# Designing a nanobody against a bacterial DNA-binding domain

The target is a bacterial protein annotated as containing the DNA-binding domain of a methylated-DNA-[protein]-cysteine S-methyltransferase. The site on it is a patch of helices and neighbouring loops, with a mix of charged, polar and hydrophobic side chains.

Target sequence: MQGKVQQTEFYRKIVAVVCSIPPGRVASYGQVAALAGFPGYARHVSRVLRAVPDGDEVPWHRVLSAEGRVRIPHAAGAQVQRQLLLQEGVAVDGRRVDLKRFGWDPFAGK

The binder is a nanobody of 118 residues, which starts as: QVQLVESGGGLVQAGGSLRLSCAASGSISRIYLMGWYRQAPGKERELVAAIKRRRGTTYYADSVKGRFTISRDNAKNTVYLQMNSLKPEDTAVYYCAALRLRGFYFYWGQGTQVTVSS

Co-folded model of the target and the binder:
């Protein structure tokens, strides 16, 4: 079951972009917003990801700040995001990921 | 809404084993991940092991890889932590946790003491 918010064009496009991030790669909130067609809407990306139904496997853990930081304020949750990333081979130093090394380039080889 | 009840803690000699259990009840269909955190006196609570409820994918802290195994019994809504080759530094209160992804909400058990003597 999904509510009207989850069916809006904005929510649908954000979720589609996040689901396109491959394992082992990460994207910033701003990059996700821009690729979804909504540049400047970076802070709304986190709201969308928190509203996705609990049973969906949207790879929320692959989305980081522009500085490559885990921004989940809940310490236990930040540890989960770190472990999900580590399992995909993404190096995490404290809360930081090197976006030069692990950043997603959806246009690579194009 | 979700209640977590741990059991299985106790006192054990170094090199020994323990198995922790955590039974979940309530609105468990909304749980994304269950796992174990531990907290030693004067230290921060740290993630030990986790398992995704639907897919069963497991995650471990580096300090316990190869020694601890998390598993689940979905029919009983229970997760287990098999702890082998225990060391004194594994001494801590072990907390069962459940994460509801929507809203990023954690449910916690009351904790169970594990003490490993040398």
């Amino acid at each position: 079951m999904q509510g009207k918010v989850q069916q809006t064009e904005f929510y649908r496009k954000i979720v589609a972009v996040v689901c396109s991030i491959p394992p082992g790669r990460v994207a910033s909130y701003g990059q996700v917003a821009a690729l979804a067609g909504f540049p400047g809407y970076a802070r709304h990306v986190s709201r969308v990801l928190r509203a996705v139904p609990d049973g969906d496997e949207v790879p929320w853990h692959r989305v980081l700040s522009a500085e490559g930081r885990v921004r989940i304020p809940h310490a236990a949750g930040a540890q989960v995001q770190r472990q999900l990333l580590l399992q995909e081979g993404v190096a995490v130093d404290g809360r930081r990921v090197d976006l030069k090394r692990f950043g997603w380039d959806p246009f690579a080889g194009k | 809404q979700v209640q977590l009840v741990e059991s299985g803690g106790g006192l054990v000699q170094a090199g020994g084993s323990l198995r922790l259990s955590c039974a979940a009840s309530g609105s468990i269909s909304r749980i994304y991940l269950m796992g174990w955190y531990r907290q030693a006196p004067g230290k921060e609570r740290e993630l030990v092991a986790a398992i995704k409820r639907r897919r069963g994918t497991t995650y471990y802290a580096d300090s316990v890889k190869g020694r601890f195994t998390i598993s689940r019994d979905n029919a009983k809504n229970t997760v287990y932590l098999q702890m082998n080759s225990l060391k004194p530094e594994d001494t801590a209160v072990y907390y069962c946790a459940a994460l509801r992804l929507r809203g990023f909400y954690f449910y916690w058990g009351q904790g169970t003491q594990v003490t490993v003597s040398s």

All structures and binding outcomes here are computed predictions, and none has been measured in an experiment. Residues are numbered sequentially along each chain, without an antibody numbering scheme.

In the starting model, the binder's three variable loops (CDR1, CDR2 and CDR3) all reach the target. Between them they meet an acidic loop carrying Asp54 and Glu57, the nearby Trp60, a loop with Ile72 and His74, and a helical stretch from Ala76 to Gln87. The binder's framework also lies against that stretch. Each variant below makes one change to the best design so far.

Variant 1. Compared with the starting design, the binder carrying Phe106Met in CDR3 shows a loss of predicted affinity. The phenylalanine rests against target His74, Ala76 and Gly77, while methionine keeps only the first two. Binder Phe104 also loses Gly77, and new contacts elsewhere, including backbone hydrogen bonds to target Asp54 and His74, do not compensate. A flat ring may fit this surface better than a flexible chain.

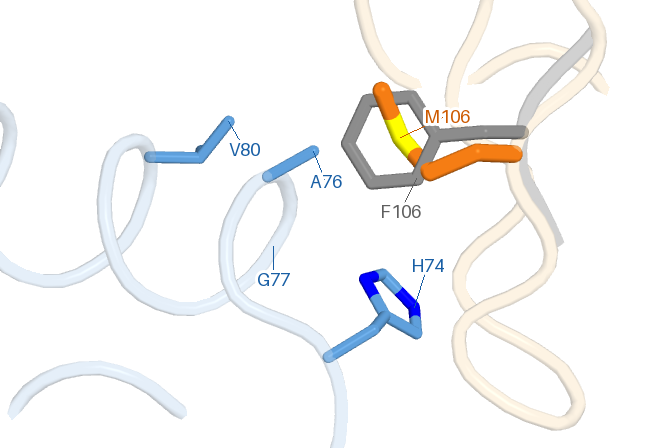
Phe106Met, with the old side chain in gray, the new one in orange, and target His74, Ala76, Gly77 and Val80 in blue. Each close-up shows one of several predicted models, with close polar atoms joined by dashes; the text counts only contacts that most of the models share.

Variant 2. With Met34Thr in CDR1, the binder is predicted to hold the target more avidly. Neither methionine nor threonine makes a lasting contact with the target, so the contacts do not explain the gain. The smaller, branched side chain might alter how the binder's own loops are supported. The change is carried forward.

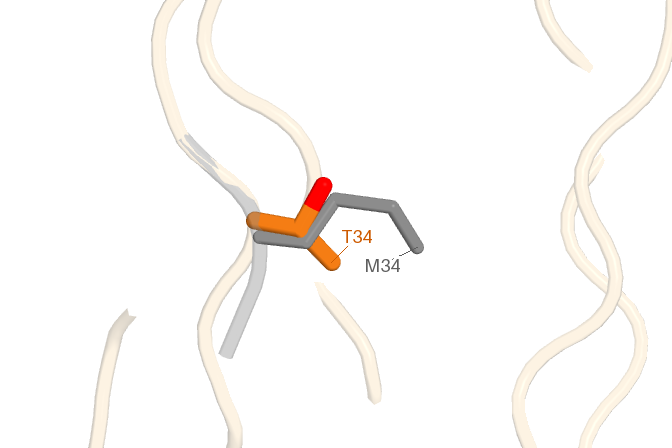
Met34Thr, with no target residue near enough to be drawn.

Variant 3. As for Arg30Ser, also in CDR1, the modelled binder grips the target more tightly. Arginine lies against target Asp54 and forms a salt bridge with it, whereas serine only grazes that residue. Meanwhile, binder Arg55 gains a salt bridge to target Glu57, so the shorter side chain may allow a better pairing of charges along the acidic loop. The best design so far now carries Met34Thr and Arg30Ser.

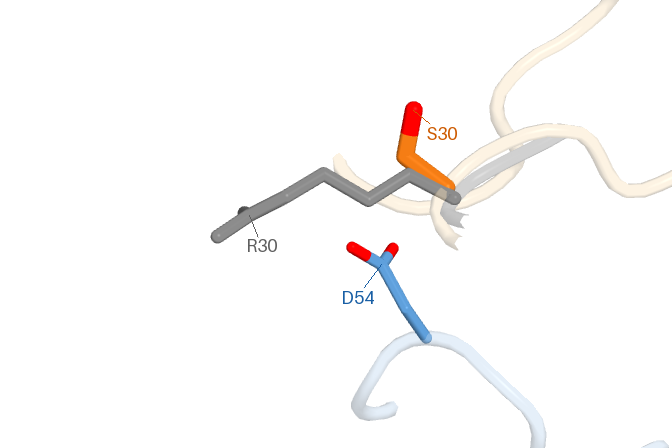
Arg30Ser beside target Asp54.

Variant 4. Predicted binding after Tyr32Thr in CDR1 is much weaker. The tyrosine sits against target Glu57 and Trp60, and with threonine the binder can no longer be placed reliably. That leaves no new contacts to interpret, but a short side chain probably cannot span the gap that the ring fills.

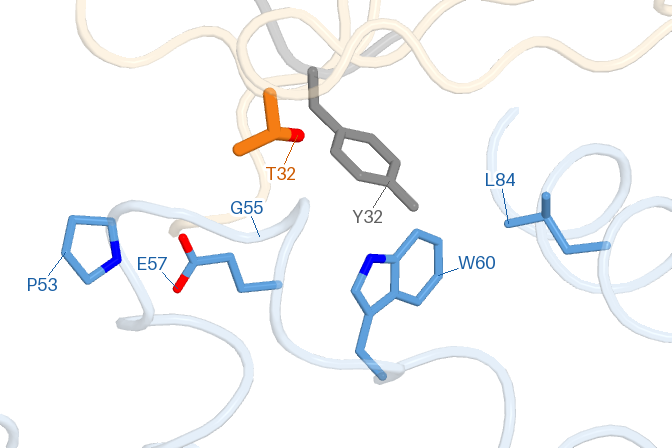
Tyr32Thr among target Pro53, Gly55, Glu57, Trp60 and Leu84.

Variant 5. The affinity computed for Gly103Asp in CDR3 trails that of the best design so far by a wide margin. The glycine's backbone forms a hydrogen bond with the backbone of target Arg50, while aspartate keeps no consistent contact. Glycine can adopt backbone shapes that other residues find costly, and the loop may need one of them here.

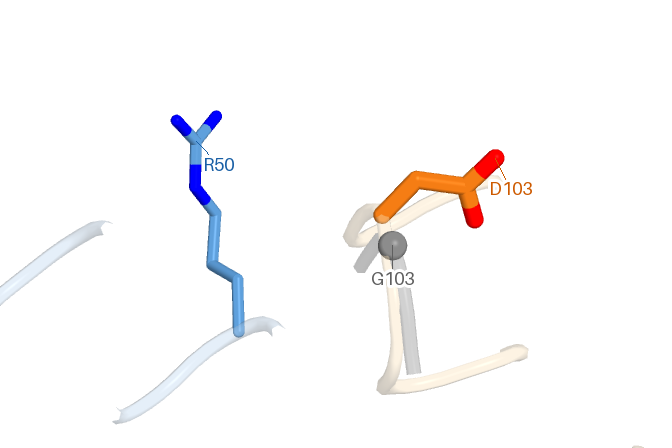
Gly103Asp next to target Arg50.

Variant 6. Compared with the best design so far, the binder carrying Tyr59Leu in CDR2 shows about the same predicted affinity. Tyrosine covers target Gln83, Leu84 and Gln87, and leucine retains Gln83 and Leu84. A hydrophobic side chain seems sufficient on this helix face, even without a ring. With no clear gain, the change is not kept.

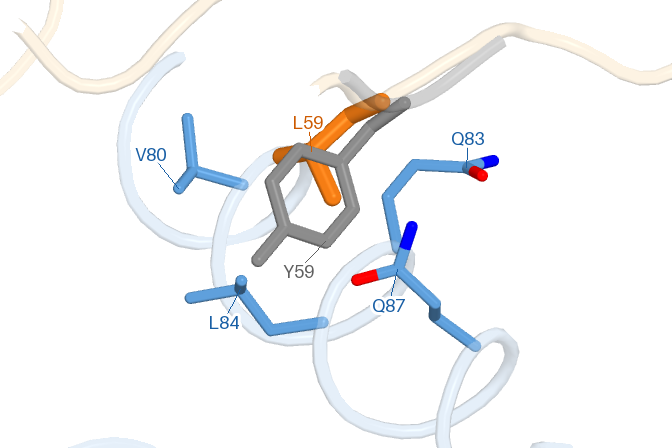
Tyr59Leu with target Val80, Gln83, Leu84 and Gln87.

Variant 7. With Phe104Tyr in CDR3, the binder is expected to hold the target far less avidly. Phenylalanine nestles among target Arg50, Trp60, Ile72 and Gly77. Tyrosine loses Gly77, although it keeps the others and adds a backbone hydrogen bond to target His74. The two side chains differ only by a hydroxyl, which suggests a pocket with little room for an extra polar group.

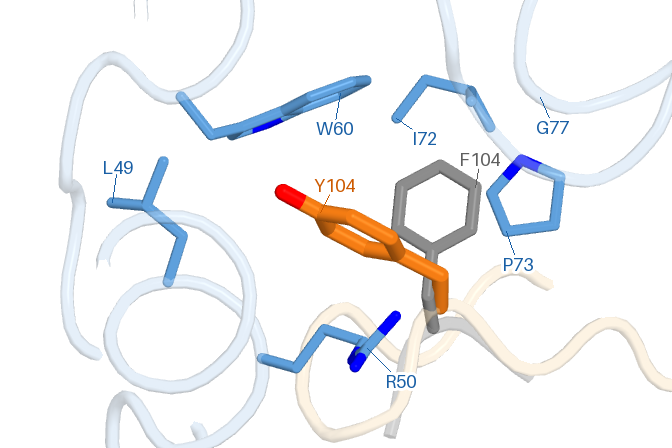
Phe104Tyr among target Leu49, Arg50, Trp60, Ile72, Pro73 and Gly77.

Variant 8. In the case of Tyr59Arg, the modelled binder attaches much more loosely. Where tyrosine lies along target Gln83, Leu84 and Gln87, the arginine variant has no dependable docked position. Since leucine is tolerated at this CDR2 position, the likely trouble is placing a charge against the hydrophobic Leu84.

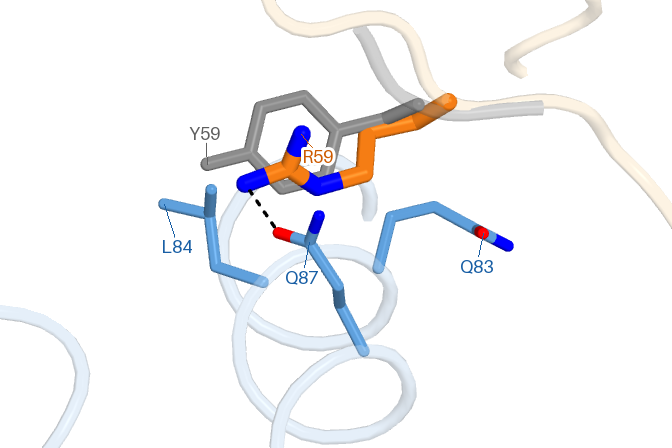
Tyr59Arg alongside target Gln83, Leu84 and Gln87.

Variant 9. Binding after Phe106Ser is predicted to be far weaker. The change removes the CDR3 ring that covers target His74, Ala76 and Gly77, and the arrangement of the complex becomes uncertain. Serine offers much less nonpolar surface than either phenylalanine or methionine, which may be why the loss is so large.

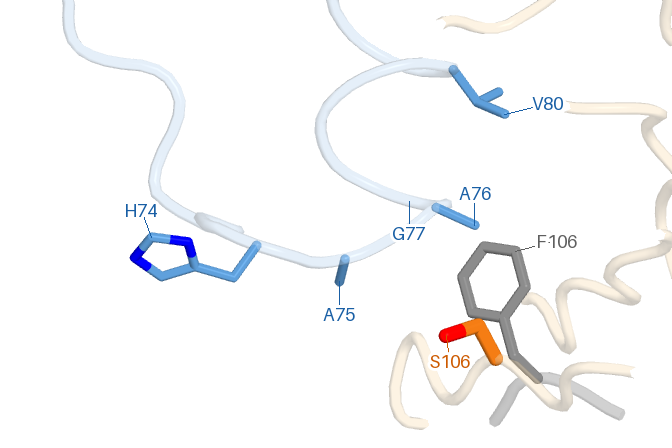
Phe106Ser near target His74, Ala75, Ala76, Gly77 and Val80.

Variant 10. The affinity expected from Leu101Arg in CDR3 falls well below that of the best design so far. Leucine leans on target Trp60, but with arginine there the model finds no convincing way to seat the binder. A long, charged side chain is plausibly a poor substitute in a compact hydrophobic contact.

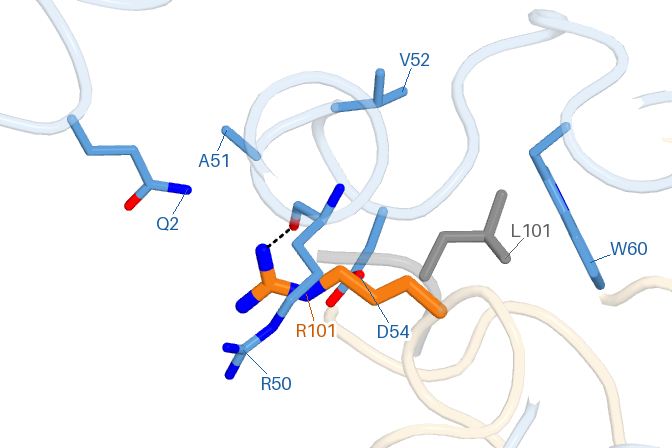
Leu101Arg with target Gln2, Arg50, Ala51, Val52, Asp54 and Trp60.

Variant 11. Against the best design so far, the binder carrying Leu101Ile shows a drop in predicted affinity. Both isomers contact target Trp60, so no lost partner accounts for the result. Isoleucine branches closer to the backbone and may meet the tryptophan less snugly. The penalty is milder than with arginine, consistent with both shape and hydrophobicity mattering.

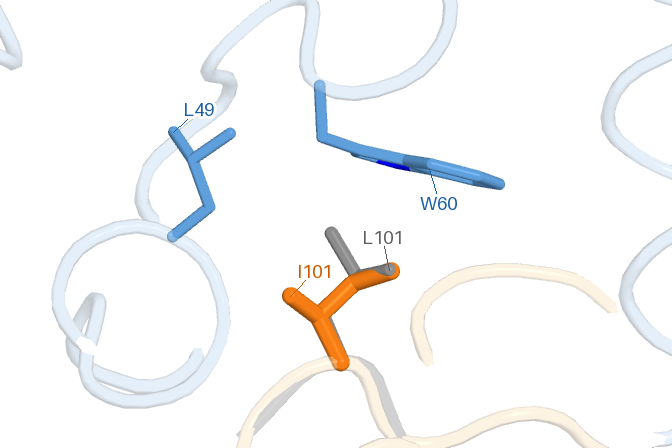
Leu101Ile beside target Leu49 and Trp60.

Variant 12. With Phe106Tyr, the binder is predicted to engage the target much less avidly. Tyrosine keeps the phenylalanine's contacts with target His74, Ala76 and Gly77 and adds a hydrogen bond to the Ala76 backbone, but binder Phe104 loses touch with Gly77. Accommodating the hydroxyl may nudge CDR3 out of place. An added hydrogen bond does not guarantee a better interface.

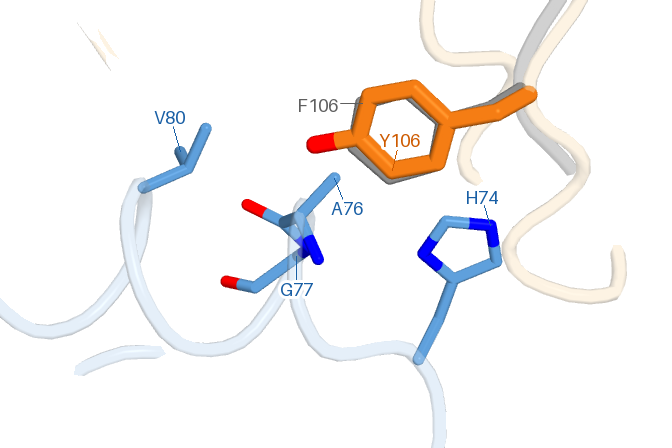
Phe106Tyr with target His74, Ala76, Gly77 and Val80.

Variant 13. As for Tyr59Glu, the computed grip on the target is far looser. Tyrosine's contacts with target Gln83, Leu84 and Gln87 give way to a complex too uncertain to interpret. Both a positive and a negative side chain fare badly here, which supports the idea that this spot prefers uncharged, hydrophobic bulk.

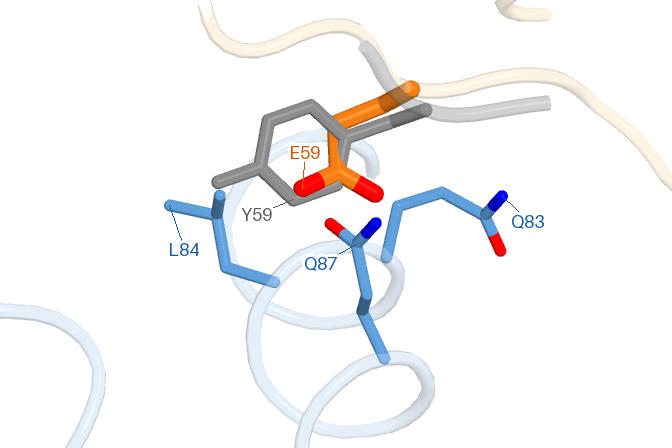
Tyr59Glu next to target Gln83, Leu84 and Gln87.

Variant 14. Modelled binding after Phe104Arg is much weaker. Arginine still reaches target Arg50 and Trp60 but gives up Ile72 and Gly77, and a new backbone hydrogen bond from binder Arg102 to target Asp54 does not rescue it. The change probably leaves the pocket poorly filled while bringing a positive charge close to the target's own arginine.

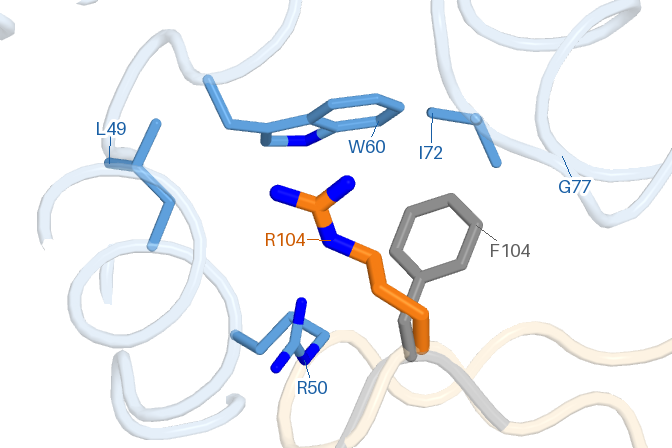
Phe104Arg among target Leu49, Arg50, Trp60, Ile72 and Gly77.

Variant 15. The predicted affinity with Arg102Phe in CDR3 lags well behind that of the best design so far. Arginine only brushes target Arg50, Val52 and Asp54. Phenylalanine instead presses against target Leu49, Arg50 and Trp60, while binder Phe104 loses its contact with target Gly77. The new ring may disturb the loop by competing for surface that Phe104 already uses.

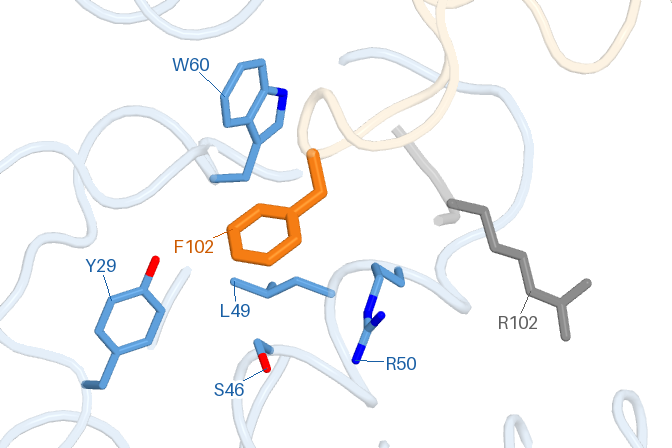
Arg102Phe, with the old binder overlaid on the new pose, near target Tyr29, Ser46, Leu49, Arg50 and Trp60.

Variant 16. Relative to the best design so far, the binder carrying Arg102Ala shows a large loss of computed affinity. Alanine skims target Arg50, Val52 and Asp54 just as arginine does, and binder Arg100 even gains a salt bridge to Asp54. The contacts therefore leave the loss unexplained. Arginine at 102 may help through loop shape or longer-range attraction to the acidic loop, which would also fit the phenylalanine result.

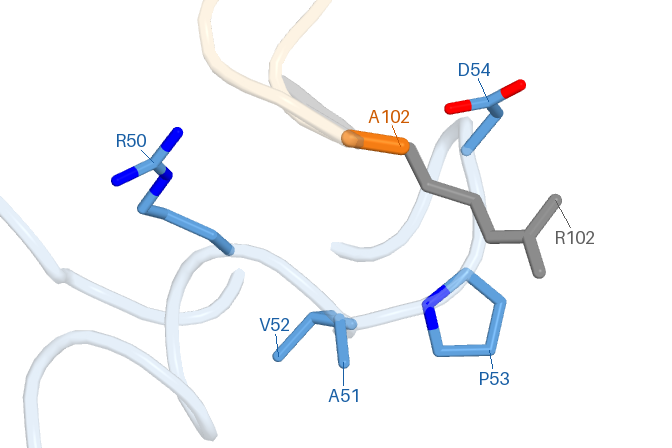
Arg102Ala alongside the target stretch from Arg50 to Asp54.

Variant 17. With Tyr32Met, the binder is expected to bind far less avidly. Methionine preserves tyrosine's contact with target Trp60 but not with Glu57, and binder Tyr59 loses contact with target Gln83. Together with the threonine result, this suggests that the position needs tyrosine's broad, rigid shape, and possibly its hydroxyl too.

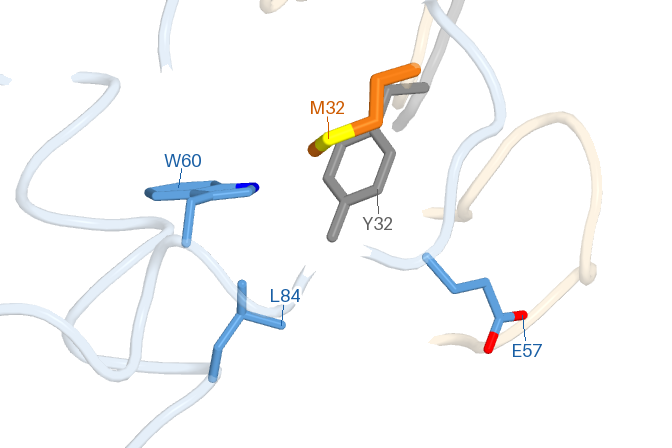
Tyr32Met with target Glu57, Trp60 and Leu84.

Variant 18. In the case of Lys52Asn in CDR2, the modelled binder holds on much more loosely. Lysine lies against target Glu57 and forms a salt bridge with it, while asparagine offers only a hydrogen bond. Binder Leu33 also parts from target Val80. A short, neutral amide apparently cannot replace lysine's reach and charge.

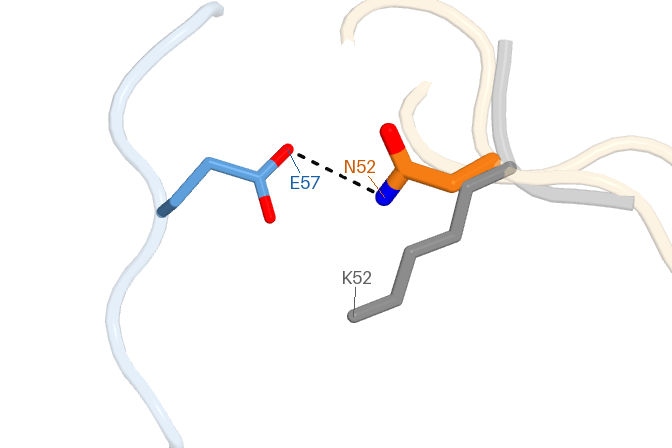
Lys52Asn beside target Glu57.

Variant 19. Predicted binding after Ser30Glu is weaker. Serine's faint contact with target Asp54 disappears, glutamate finds no stable partner on the target, and binder Lys52 loses its salt bridge to target Glu57. Repulsion between the new negative charge and the acidic loop is a plausible cause, and serine stays.

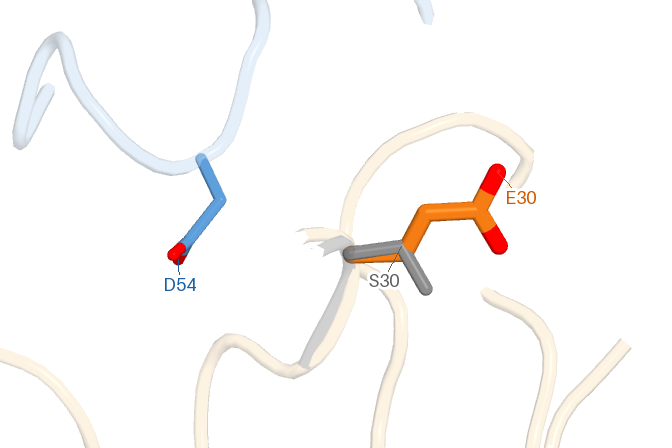
Ser30Glu near target Asp54.

The best design overall is variant 3, which combines Met34Thr with Arg30Ser. It is predicted to bind far better than the starting design, and its interface is modelled with confidence.

Final sequence: QVQLVESGGGLVQAGGSLRLSCAASGSISSIYLTGWYRQAPGKERELVAAIKRRRGTTYYADSVKGRFTISRDNAKNTVYLQMNSLKPEDTAVYYCAALRLRGFYFYWGQGTQVTVSS

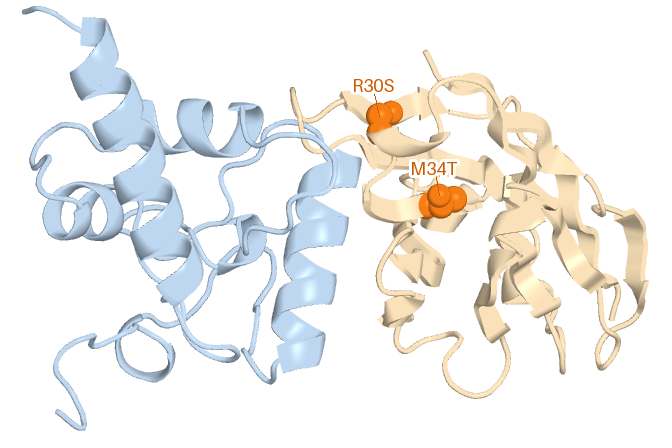
The whole final complex, with the target in pale blue, the binder in pale orange, and the changed side chains, Ser30 and Thr34, as orange spheres.

So what does this target want from a binder? The predictions favor closely fitted, largely hydrophobic side chains around target Trp60, supplied by binder Tyr32, Leu101 and Phe104, with Phe106 covering target His74, Ala76 and Gly77. Even conservative changes are costly here, including isoleucine at 101 and tyrosine at 104 or 106. Binder position 59, against target Leu84, accepts tyrosine or leucine but neither of the charged residues tried.

Along the target's acidic loop, the predictions favor well-placed positive charge, with binder Lys52 and Arg55 both pairing with target Glu57. Charge does not help everywhere, since binder position 30 does better with a small, neutral serine than with arginine or glutamate. In CDR3 they favor keeping Gly103, with its backbone bond to target Arg50, and Arg102, despite its light contact. They also prefer threonine to methionine at binder position 34. Framework residues Tyr37, Arg45, Leu47 and Trp108 line the target helix around Ala76 and Gln79, though no variant tests them.

On this computed evidence, the things to avoid are shrinking the aromatic side chains, adding hydroxyls to the two CDR3 phenylalanines, putting charge into hydrophobic contacts, and removing the positive charge at binder position 52 or 102.